The target was dihydrodipicolinate synthase/N-acetylneuraminate lyase from Desulfovibrionaceae.

Target sequence: MKYITPTLTALKSKTEIDVQSCLKHYDFLINAGIDGVAIFGSSGEFPHLSVEERKSLISAAIKHIDRRMQVLIGTGDMRVEECVALSNFAFEQGADGVMVVGPWYFALTDADVMSYFGAVAEQVRGKVYIYNYPDRTGYTISPSVVLELARRYPNIVGIKDTIPDMAHTVELIQTVKGNIPSFEVLSGFDHNFASNVLAGGDGCIAAVSNVRPDLCVAWRDAMKARDFDGTMKYQQLFNRIVGVYGFSSPFMAAMKGLLVDAGIFASATVASPYQEATSAQMFAVREFMRGF

Starting minibinder sequence: SLAASIRFADENPDLSAPDLAILGKDAYLQAPVAPESELEDYGRFIRELLQRAEDQGRSGDPAAHTPSARRARRSLRRLVAEYARKYL

Modelled complex:
């Protein structure tokens, strides 16, 4: 089972990545015992950062992490050729895999999903994780489509499933892992971590670990130790702590403020066009987090 | 703490309706782990935040009539109603 952090991206300015703060954050996660990072997922503000800025961090991050964690790179793009180019750059730098969200402006049909991910898988020189996020894409990638993709393309090795309904996750596990036991099914929500693992899944890629990786690791370790009482207590804690996402829009604004408080980020700057958290938002999220 | 939240609201008389709503949300989220003796005080605080936001909505201030300000007042009304049903 894995607890992977979809990392926030530290910024010096609206357009410029603060690479040193990002590296400090990776050390924070490594020292806590997090299994891996997913750099430039939704939490990383990937749509608002230039390819050149993203490449610079990808190179520095992989070199700095130096295999001490699994490194997944978010490379989803509206265009297959751009997704492939960034993916193969990431593999040249030593990434363990890429995490690919499907196109998100017009909803894709099943045939469109097969065409997009098939074209990506054929041209990418490494492991591909499908990133299913219906609230951002406007469509759901069904378990039968995921199975067909994984059968046709051996380098499609897993999925991040960002759907709150565990019935969909259970169907993925039964349909895809039932036929391909090595296929990884990861939940996109922190509070689904234990339910995912108990259902036969592989864990989560979830953002509370950006700020409280200690609680996430303790939950994972309780699961590994078969500590049922500890597992239940952390489940109840995580049912509450996911409220941290509700203190700013986008949720990254307030969470970056918490990393500044911890001395990990130098600034809580968010990408254009977003706004930093207000003093009231930061007061509220600080008060909320004191309860954990 | 509730006391810290009350002080913050009192010390910041010019909070926007969205900021008042976020303080109300925080108070609402703290109630499940608060002492039972404070539950009425949490409810009163959320109602006071709503009253400040409603007073802004009756003012001539253009900032009080944005879509986000209207959403914030609706959010606070919902929190007041849900809090009363759940704890009071």
């Amino acid at each position: 089972m894995k607890y992977i952090t979809p990392t926030l991206t530290a910024l010096k300015s609206k357009t410029e990545i603060d690479v040193q703060s990002c590296l400090k954050h990776y050390d924070f996660l490594i020292n806590a015992g997090i299994d891996g990072v997913a750099i430039f997922g939704s939490s990383g503000e990937f749509p608002h950062l230039s390819v050149e800025e993203r490449k610079s961090l990808i190179s520095a991050a992989i070199k700095h992490i130096d295999r001490r964690m699994q490194v997944l790179i978010g490379t989803g793009d509206m265009r297959v050729e751009e997704c492939v180019a960034l993916s193969n750059f990431a593999f040249e730098q030593g990434a363990d895999g890429v995490m690919v969200v499907g196109p998100w402006y017009f909803a894709l049909t099943d045939a469109d999903v097969m065409s997009y991910f098939g074209a990506v898988a054929e041209q990418v020189r490494g492991k591909v994780y499908i990133y299913n996020y219906p609230d951002r894409t406007g469509y759901t990638i069904s378990p039968s489509v995921v199975l067909e993709l994984a059968r046709r393309y051996p380098n499609i090795v897993g999925i991040k499933d960002t759907i709150p309904d565990m019935a969909h996750t259970v169907e993925l596990i039964q349909t895809v892992k039932g036929n391909i036991p090595s296929f990884e099914v990861l939940s996109g929500f922190d509070h689904n971590f234990a339910s995912n693992v108990l259902a036969g899944g592989d864990g989560c890629i979830a953002a509370v670990s950006n700020v409280r990786p200690d609680l996430c690791v303790a939950w994972r370790d309780a699961m590994k130790a078969r500590d049922f009482d500890g597992t239940m207590k952390y489940q109840q804690l995580f049912n509450r702590i996911v409220g941290v996402y509700g203190f700013s829009s986008p949720f990254m604004a307030a969470m970056k403020g918490l990393l500044v408080d911890a001395g990990i980020f130098a600034s809580a700057t968010v990408a254009s066009p977003y706004q930093e958290a207000t003093s009231a938002q930061m007061f509220a999220v600080r008060e909320f987090m004191r309860g954990f | 703490s509730l006391a810290a939240s009350i002080r913050f609201a009192d010390e910041n008389p010019d909070l926007s309706a969205p900021d008042l709503a976020i303080l109300g949300k925080d108070a609402y989220l703290q109630a499940p782990v608060a002492p039972e003796s404070e539950l009425e005080d949490y409810g009163r605080f959320i109602r006071e935040l709503l009253q400040r936001a409603e007073d802004q909505g009756r003012s001539g201030d253009p900032a009080a009539h944005t879509p986000s300000a209207r959403r914030a007042r609706r959010s606070l009304r919902r929190l007041v109603a849900e809090y009363a049903r759940k704890y009071l």

All structures and changes in binding described here came from computation, not measurement.

The first candidate carried F8Y, in helix 1 of the binder, where the phenylalanine had rested against the target's A280 and F283. Computed binding went up, and this became the current lead. The tyrosine kept both contacts and added a hydrogen bond to the backbone of A280. Its hydroxyl probably helped by anchoring a ring that already fitted.

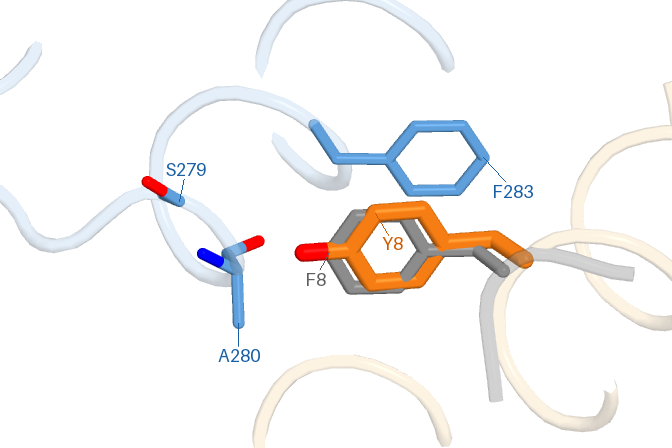
F8Y beside target S279, A280 and F283, with the old side chain in gray, the new one in orange and target residues in blue. Only one of the repeated predictions is pictured each time, with dashes for its possible hydrogen bonds; the text follows the consensus of the predictions, so the two can differ.

Next came V33S, at a binder loop position that lay against the target's R240. This edit sent computed binding down, so valine stayed. Serine only grazed R240. Arginine has a stretch of hydrocarbon beneath its charged tip, and valine was probably better suited to covering it than a smaller, polar residue.

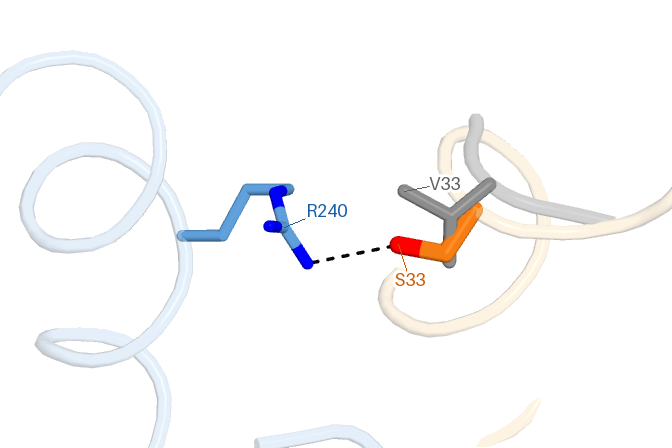
V33S next to target R240.

The third candidate combined Y8F, D19F and L29W. Y8 had held its bond to target A280, while in binder helix 2, D19 had hydrogen-bonded to target T278 and touched A280, and L29 had met F247 and F288. Computed binding fell sharply. No reliable placement emerged, so there were no new contacts to read. Removing two hydrogen-bonding groups and adding bulk could each have contributed.

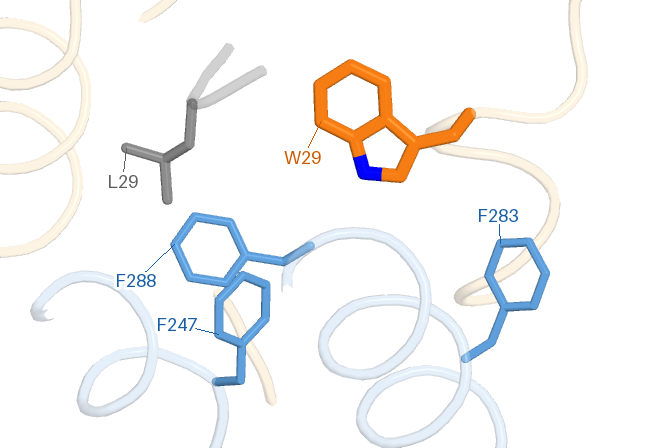
L29W overlaid on the earlier design's pose, with target F247, F283 and F288.

A4Q, D26E and L29Y were then made together. The binder's A4 had brushed target F283 and E287, D26 had touched F247 and A284 and bonded to the backbone of F288, and L29 had leaned on F247 and F288. Computed binding rose, and all three edits entered the current lead. Q4 remained peripheral. E26 gave up the backbone bond but extended its packing to E287 and F288, and Y29 reached G243 while keeping both phenylalanines. Broader coverage of this aromatic patch was a plausible reason, though no single edit could be credited.

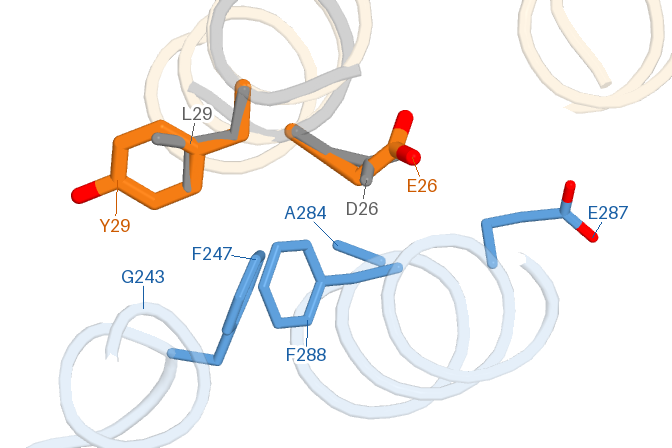
D26E and L29Y among target G243, F247, A284, E287 and F288.

Another candidate changed helix 2 with D19T, I22L and K25Y. D19 had bonded to target T278, I22 had nestled among F247, A280, Q281 and A284, and K25 had bonded to the backbone of G246. The result was a large drop in computed binding. The binder was modelled at a different site, with T19 bonding to target D214, L22 against F28, P213 and D214, and Y25 against F28 and bonded to N31. The move suggested that the edits together had undermined the original fit.

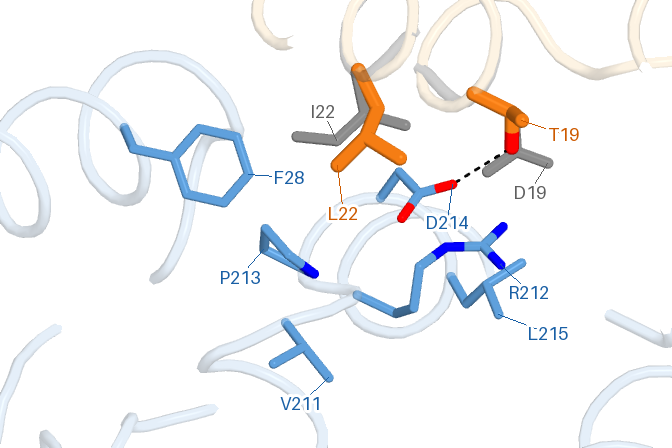
I22L and D19T, with the old binder overlaid on the new pose, near target F28, P213 and D214.

In helix 1, S5I was paired with Y8L. The serine had only skimmed target F283 and E287, whereas the tyrosine had lain against A280 and F283 and supplied its hydrogen bond. Computed binding went far down, with no dependable pose. Leucine offers neither a ring nor a hydroxyl, which may have mattered, although S5I could not be excluded as a cause.

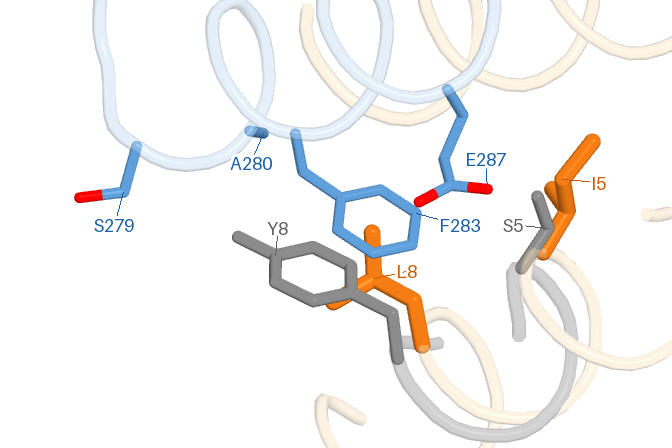
Y8L and S5I with target S279, A280, F283 and E287.

Y8I and L23R altered two binder residues that both touched the target's F283, with Y8 also holding A280. Here computed binding dropped steeply, and the binder could not be placed with confidence. One likely difficulty was that F283 lost an aromatic neighbour just as a hydrophobic one became charged.

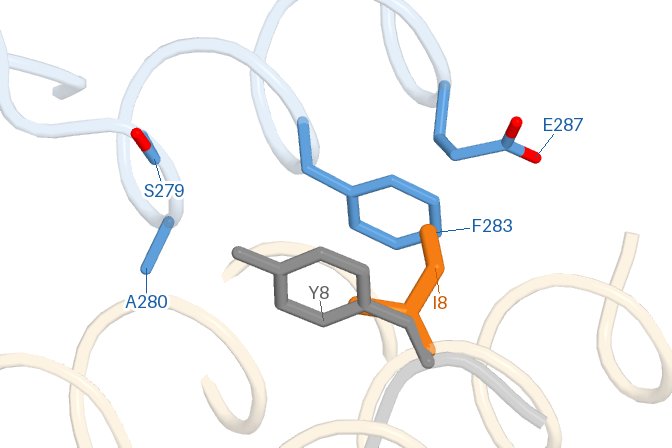
Y8I overlaid on the earlier design's pose, with target S279, A280, F283 and E287.

The eighth candidate carried I22L, E26I and Q30I. I22 had sat between target F247 and the helix bearing A280, E26 had spanned F247, A284, E287 and F288, and Q30 had lightly touched the last two. Computed binding fell a long way, leaving no trustworthy structure to explain why. Added hydrophobicity was evidently insufficient, and the altered branching at 22 and 26 may have fitted poorly.

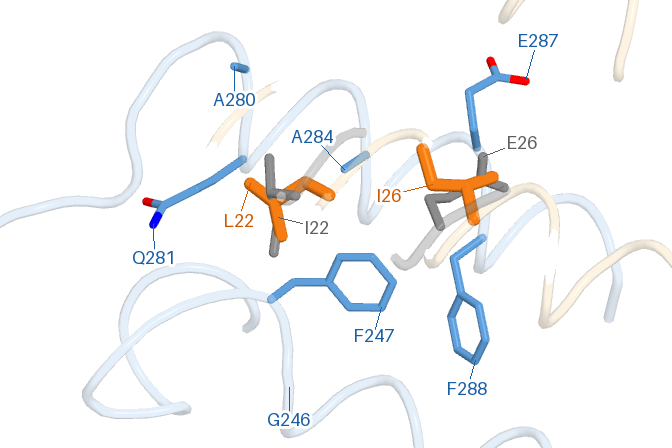
E26I and I22L amid target F247, A280, Q281, A284, E287 and F288.

S5N, I22F and E26D followed. The binder's S5 had been at the fringe of target F283 and E287, while I22 and E26 had shared F247 and A284. There was a heavy fall in computed binding, and the pose was uncertain. A ring at 22 might have crowded the site, and a shorter acid at 26 might have covered less of it.

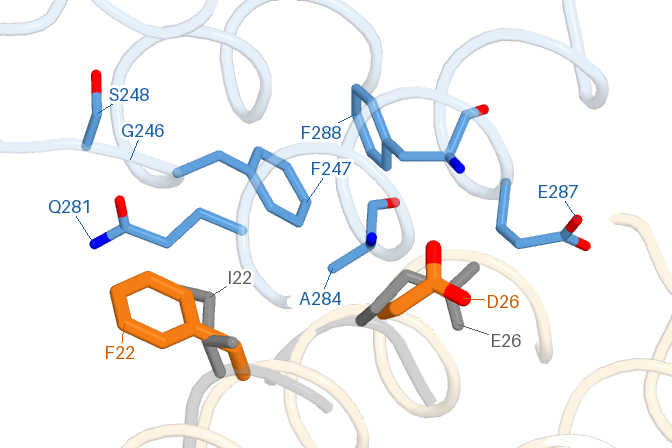
I22F and E26D near target F247, Q281, A284, E287 and F288.

E26N was tried alone, replacing the glutamate that lay across target F247, A284, E287 and F288. That one edit drove computed binding far down, and no convincing pose remained. Position 26 was clearly sensitive. Asparagine removed the charge but also shortened the side chain, perhaps bringing a polar group onto a surface better matched by hydrocarbon.

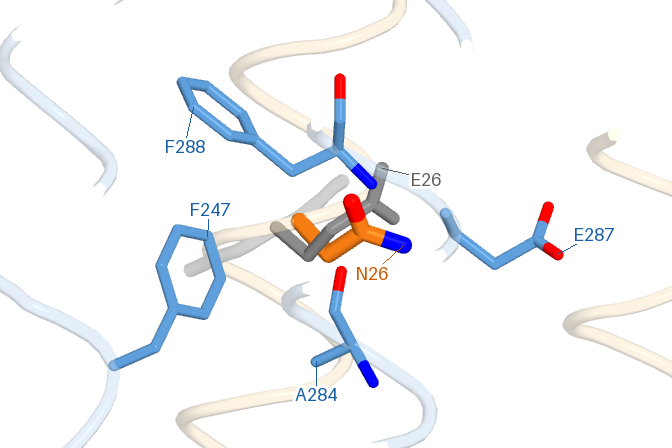
E26N with target F247, A284, E287 and F288.

The next candidate brought together L15Y, I22Q and Y29Q. L15, in a binder loop, had scarcely reached target A280. I22 and Y29 had both touched F247, with Y29 also covering G243 and F288. Computed binding plunged, and the binder had no well-defined position. Putting two polar amides around F247 plausibly weakened the hydrophobic centre of the interface.

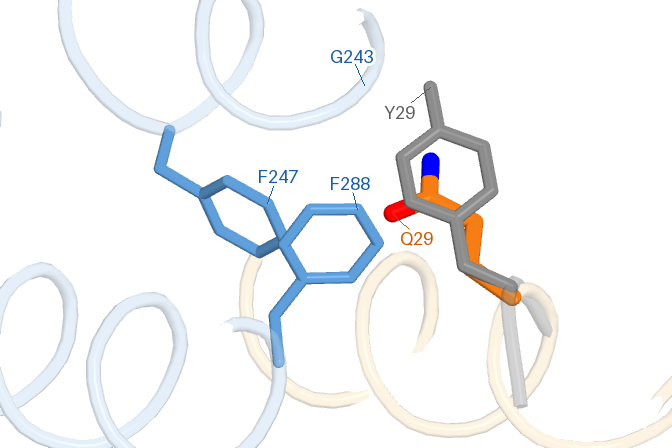
Y29Q overlaid on the earlier design's pose, with target G243, F247 and F288.

Then came Q4D, E26M and V33E. Q4 had hovered by target F283, E287 and R290, E26 had covered the patch around F247 and F288, and V33 had rested on R240. Computed binding went down by a wide margin. D4 put a negative charge near the target's E287, M26 missed F288, and E33 hardly met R240 despite their opposite charges. The binder's Y29 also lost F247. Repulsion and thinner packing probably both played a part.

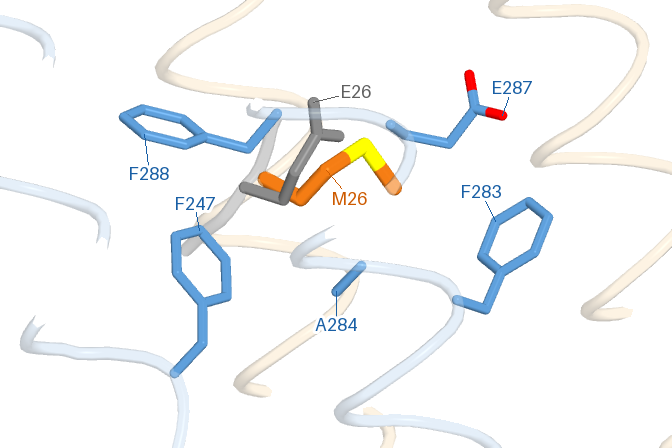
E26M beside target F247, F283, A284, E287 and F288.

E26D and Q30N each shortened a binder side chain by one carbon. Both originals had faced target E287 and F288, E26 closely and Q30 faintly. A steep decline in computed binding followed. D26 kept F247 and A284 and bonded to the backbone of F288, and N30 bonded to E287. However, the aspartate covered less surface and brought its charge close to E287, costs that the new hydrogen bonds apparently did not repay.

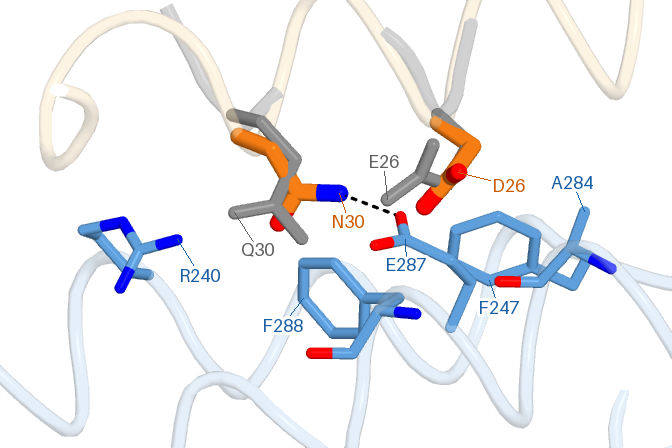
E26D and Q30N with target R240, F247, A284, E287 and F288.

I22W and E26A enlarged one binder residue and shrank another, where both had contacted target F247 and A284. Computed binding came out much lower. W22 lay against G246, F247 and Q281, while A26 reached only F247 and A284. The binder's K25 and Q30 gained packing, but D19 lost its bond to target T278, Y29 lost F247 and V33 lost R240. Redistributing the bulk seemed to have disturbed the fit along the interface.

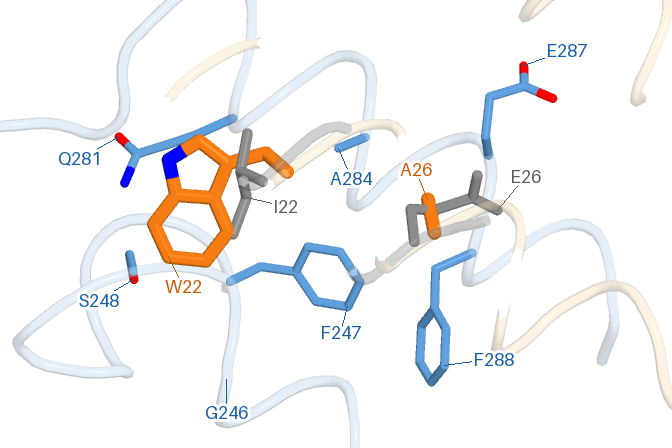
I22W and E26A among target G246, F247, Q281, A284, E287 and F288.

A further candidate combined L15I, D19N and E26R. L15 had been just within reach of target A280, D19 had bonded to T278, and E26 had lain against E287 and the aromatic patch. Computed binding sank sharply. Arginine might have been expected to pair with E287, but no credible pose supported that idea, and the cause of the drop stayed unresolved.

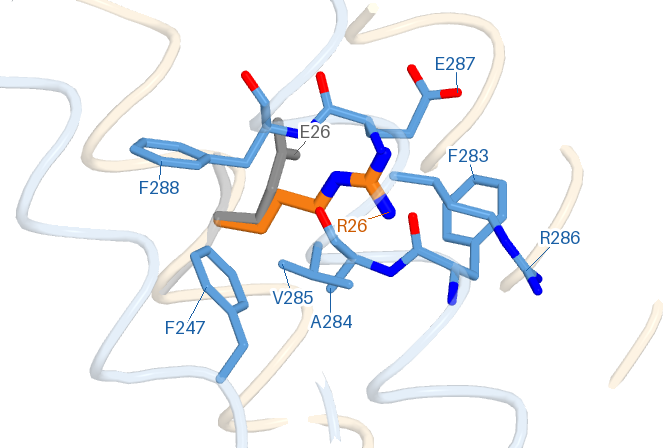
E26R overlaid on the earlier design's pose, near target F247, A284, E287 and F288.

I22V, K25E and Q30K trimmed one side chain and changed two charges. I22 had filled the space by target F247 and Q281, K25 had bonded to the backbone of G246, and Q30 had grazed E287 and F288. These edits took computed binding far down, without a reliable pose. Glutamate cannot donate a hydrogen bond to a backbone carbonyl as lysine can, which was one possible cost, alongside valine's shorter reach.

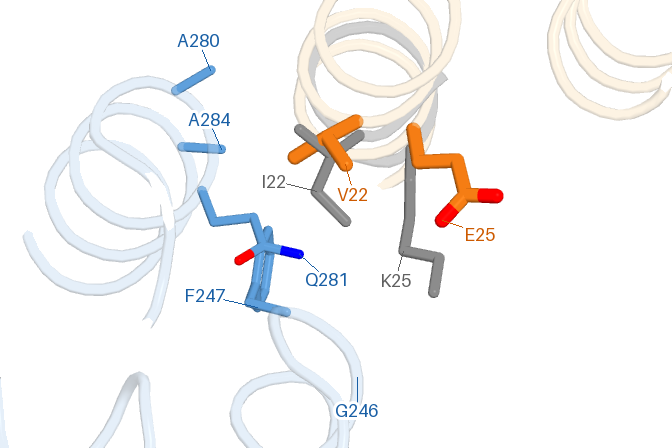
I22V and K25E with target G246, F247, A280, Q281 and A284.

Q4A and E26L were tried as a pair. Q4 had made only glancing contact with target F283, E287 and R290, while E26 had pressed against F247, A284, E287 and F288. Computed binding went up, making this the current lead. A4 stayed marginal, and L26 kept all of glutamate's partners, although the binder's I22 lost A280 and A284. Leucine probably suited the phenylalanines while removing a negative charge near E287, but it was never tested apart from Q4A. Isoleucine and methionine at 26 had fared badly, so either shape mattered too or their companion edits were responsible.

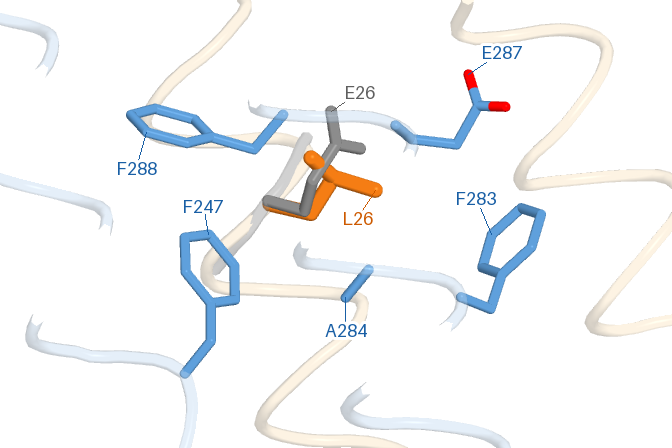
E26L beside target F247, F283, A284, E287 and F288.

That candidate was the best overall, with computed binding far above that of the start. It carried F8Y, D26L and L29Y, position 4 having returned to alanine.

Final sequence: SLAASIRYADENPDLSAPDLAILGKLAYYQAPVAPESELEDYGRFIRELLQRAEDQGRSGDPAAHTPSARRARRSLRRLVAEYARKYL

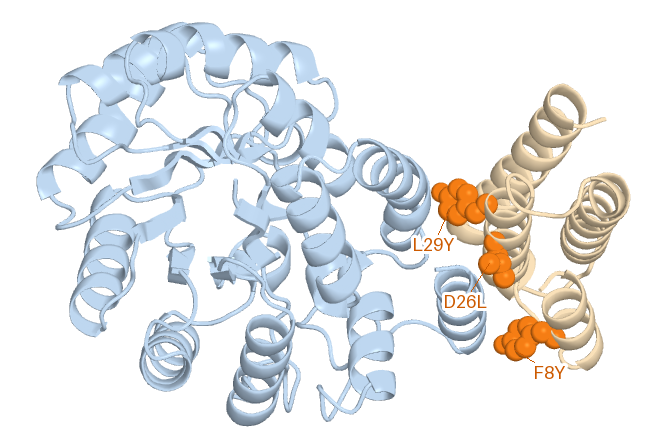
The whole final complex, with the target in pale blue, the binder in pale orange and side chains that differ from the start as orange spheres.

Taken together, the predictions favored a binder that covered the target's F247, F283 and F288 with well-fitted hydrophobic side chains and placed hydrogen bonds around them. The clearest evidence, from single edits, supported tyrosine at binder position 8, against F283 and bonded to A280, and valine over serine at 33, against R240. Combined edits supported leucine at 26 and tyrosine at 29, over F247 and F288. The best design also retained I22 and L23 for packing, along with hydrogen bonds from D19 to target T278, from K25 to G246 and from the backbone of S1 to E287, though none of these was tested alone.

The predictions disfavored asparagine at 26, as well as candidates that removed the ring at 8, replaced I22 or brought an aspartate's charge close to the target's E287. Most of those warnings rested on several edits made at once, but they suggested that extra bulk or new hydrogen bonds were poor substitutes for a close fit over the target's aromatic patch.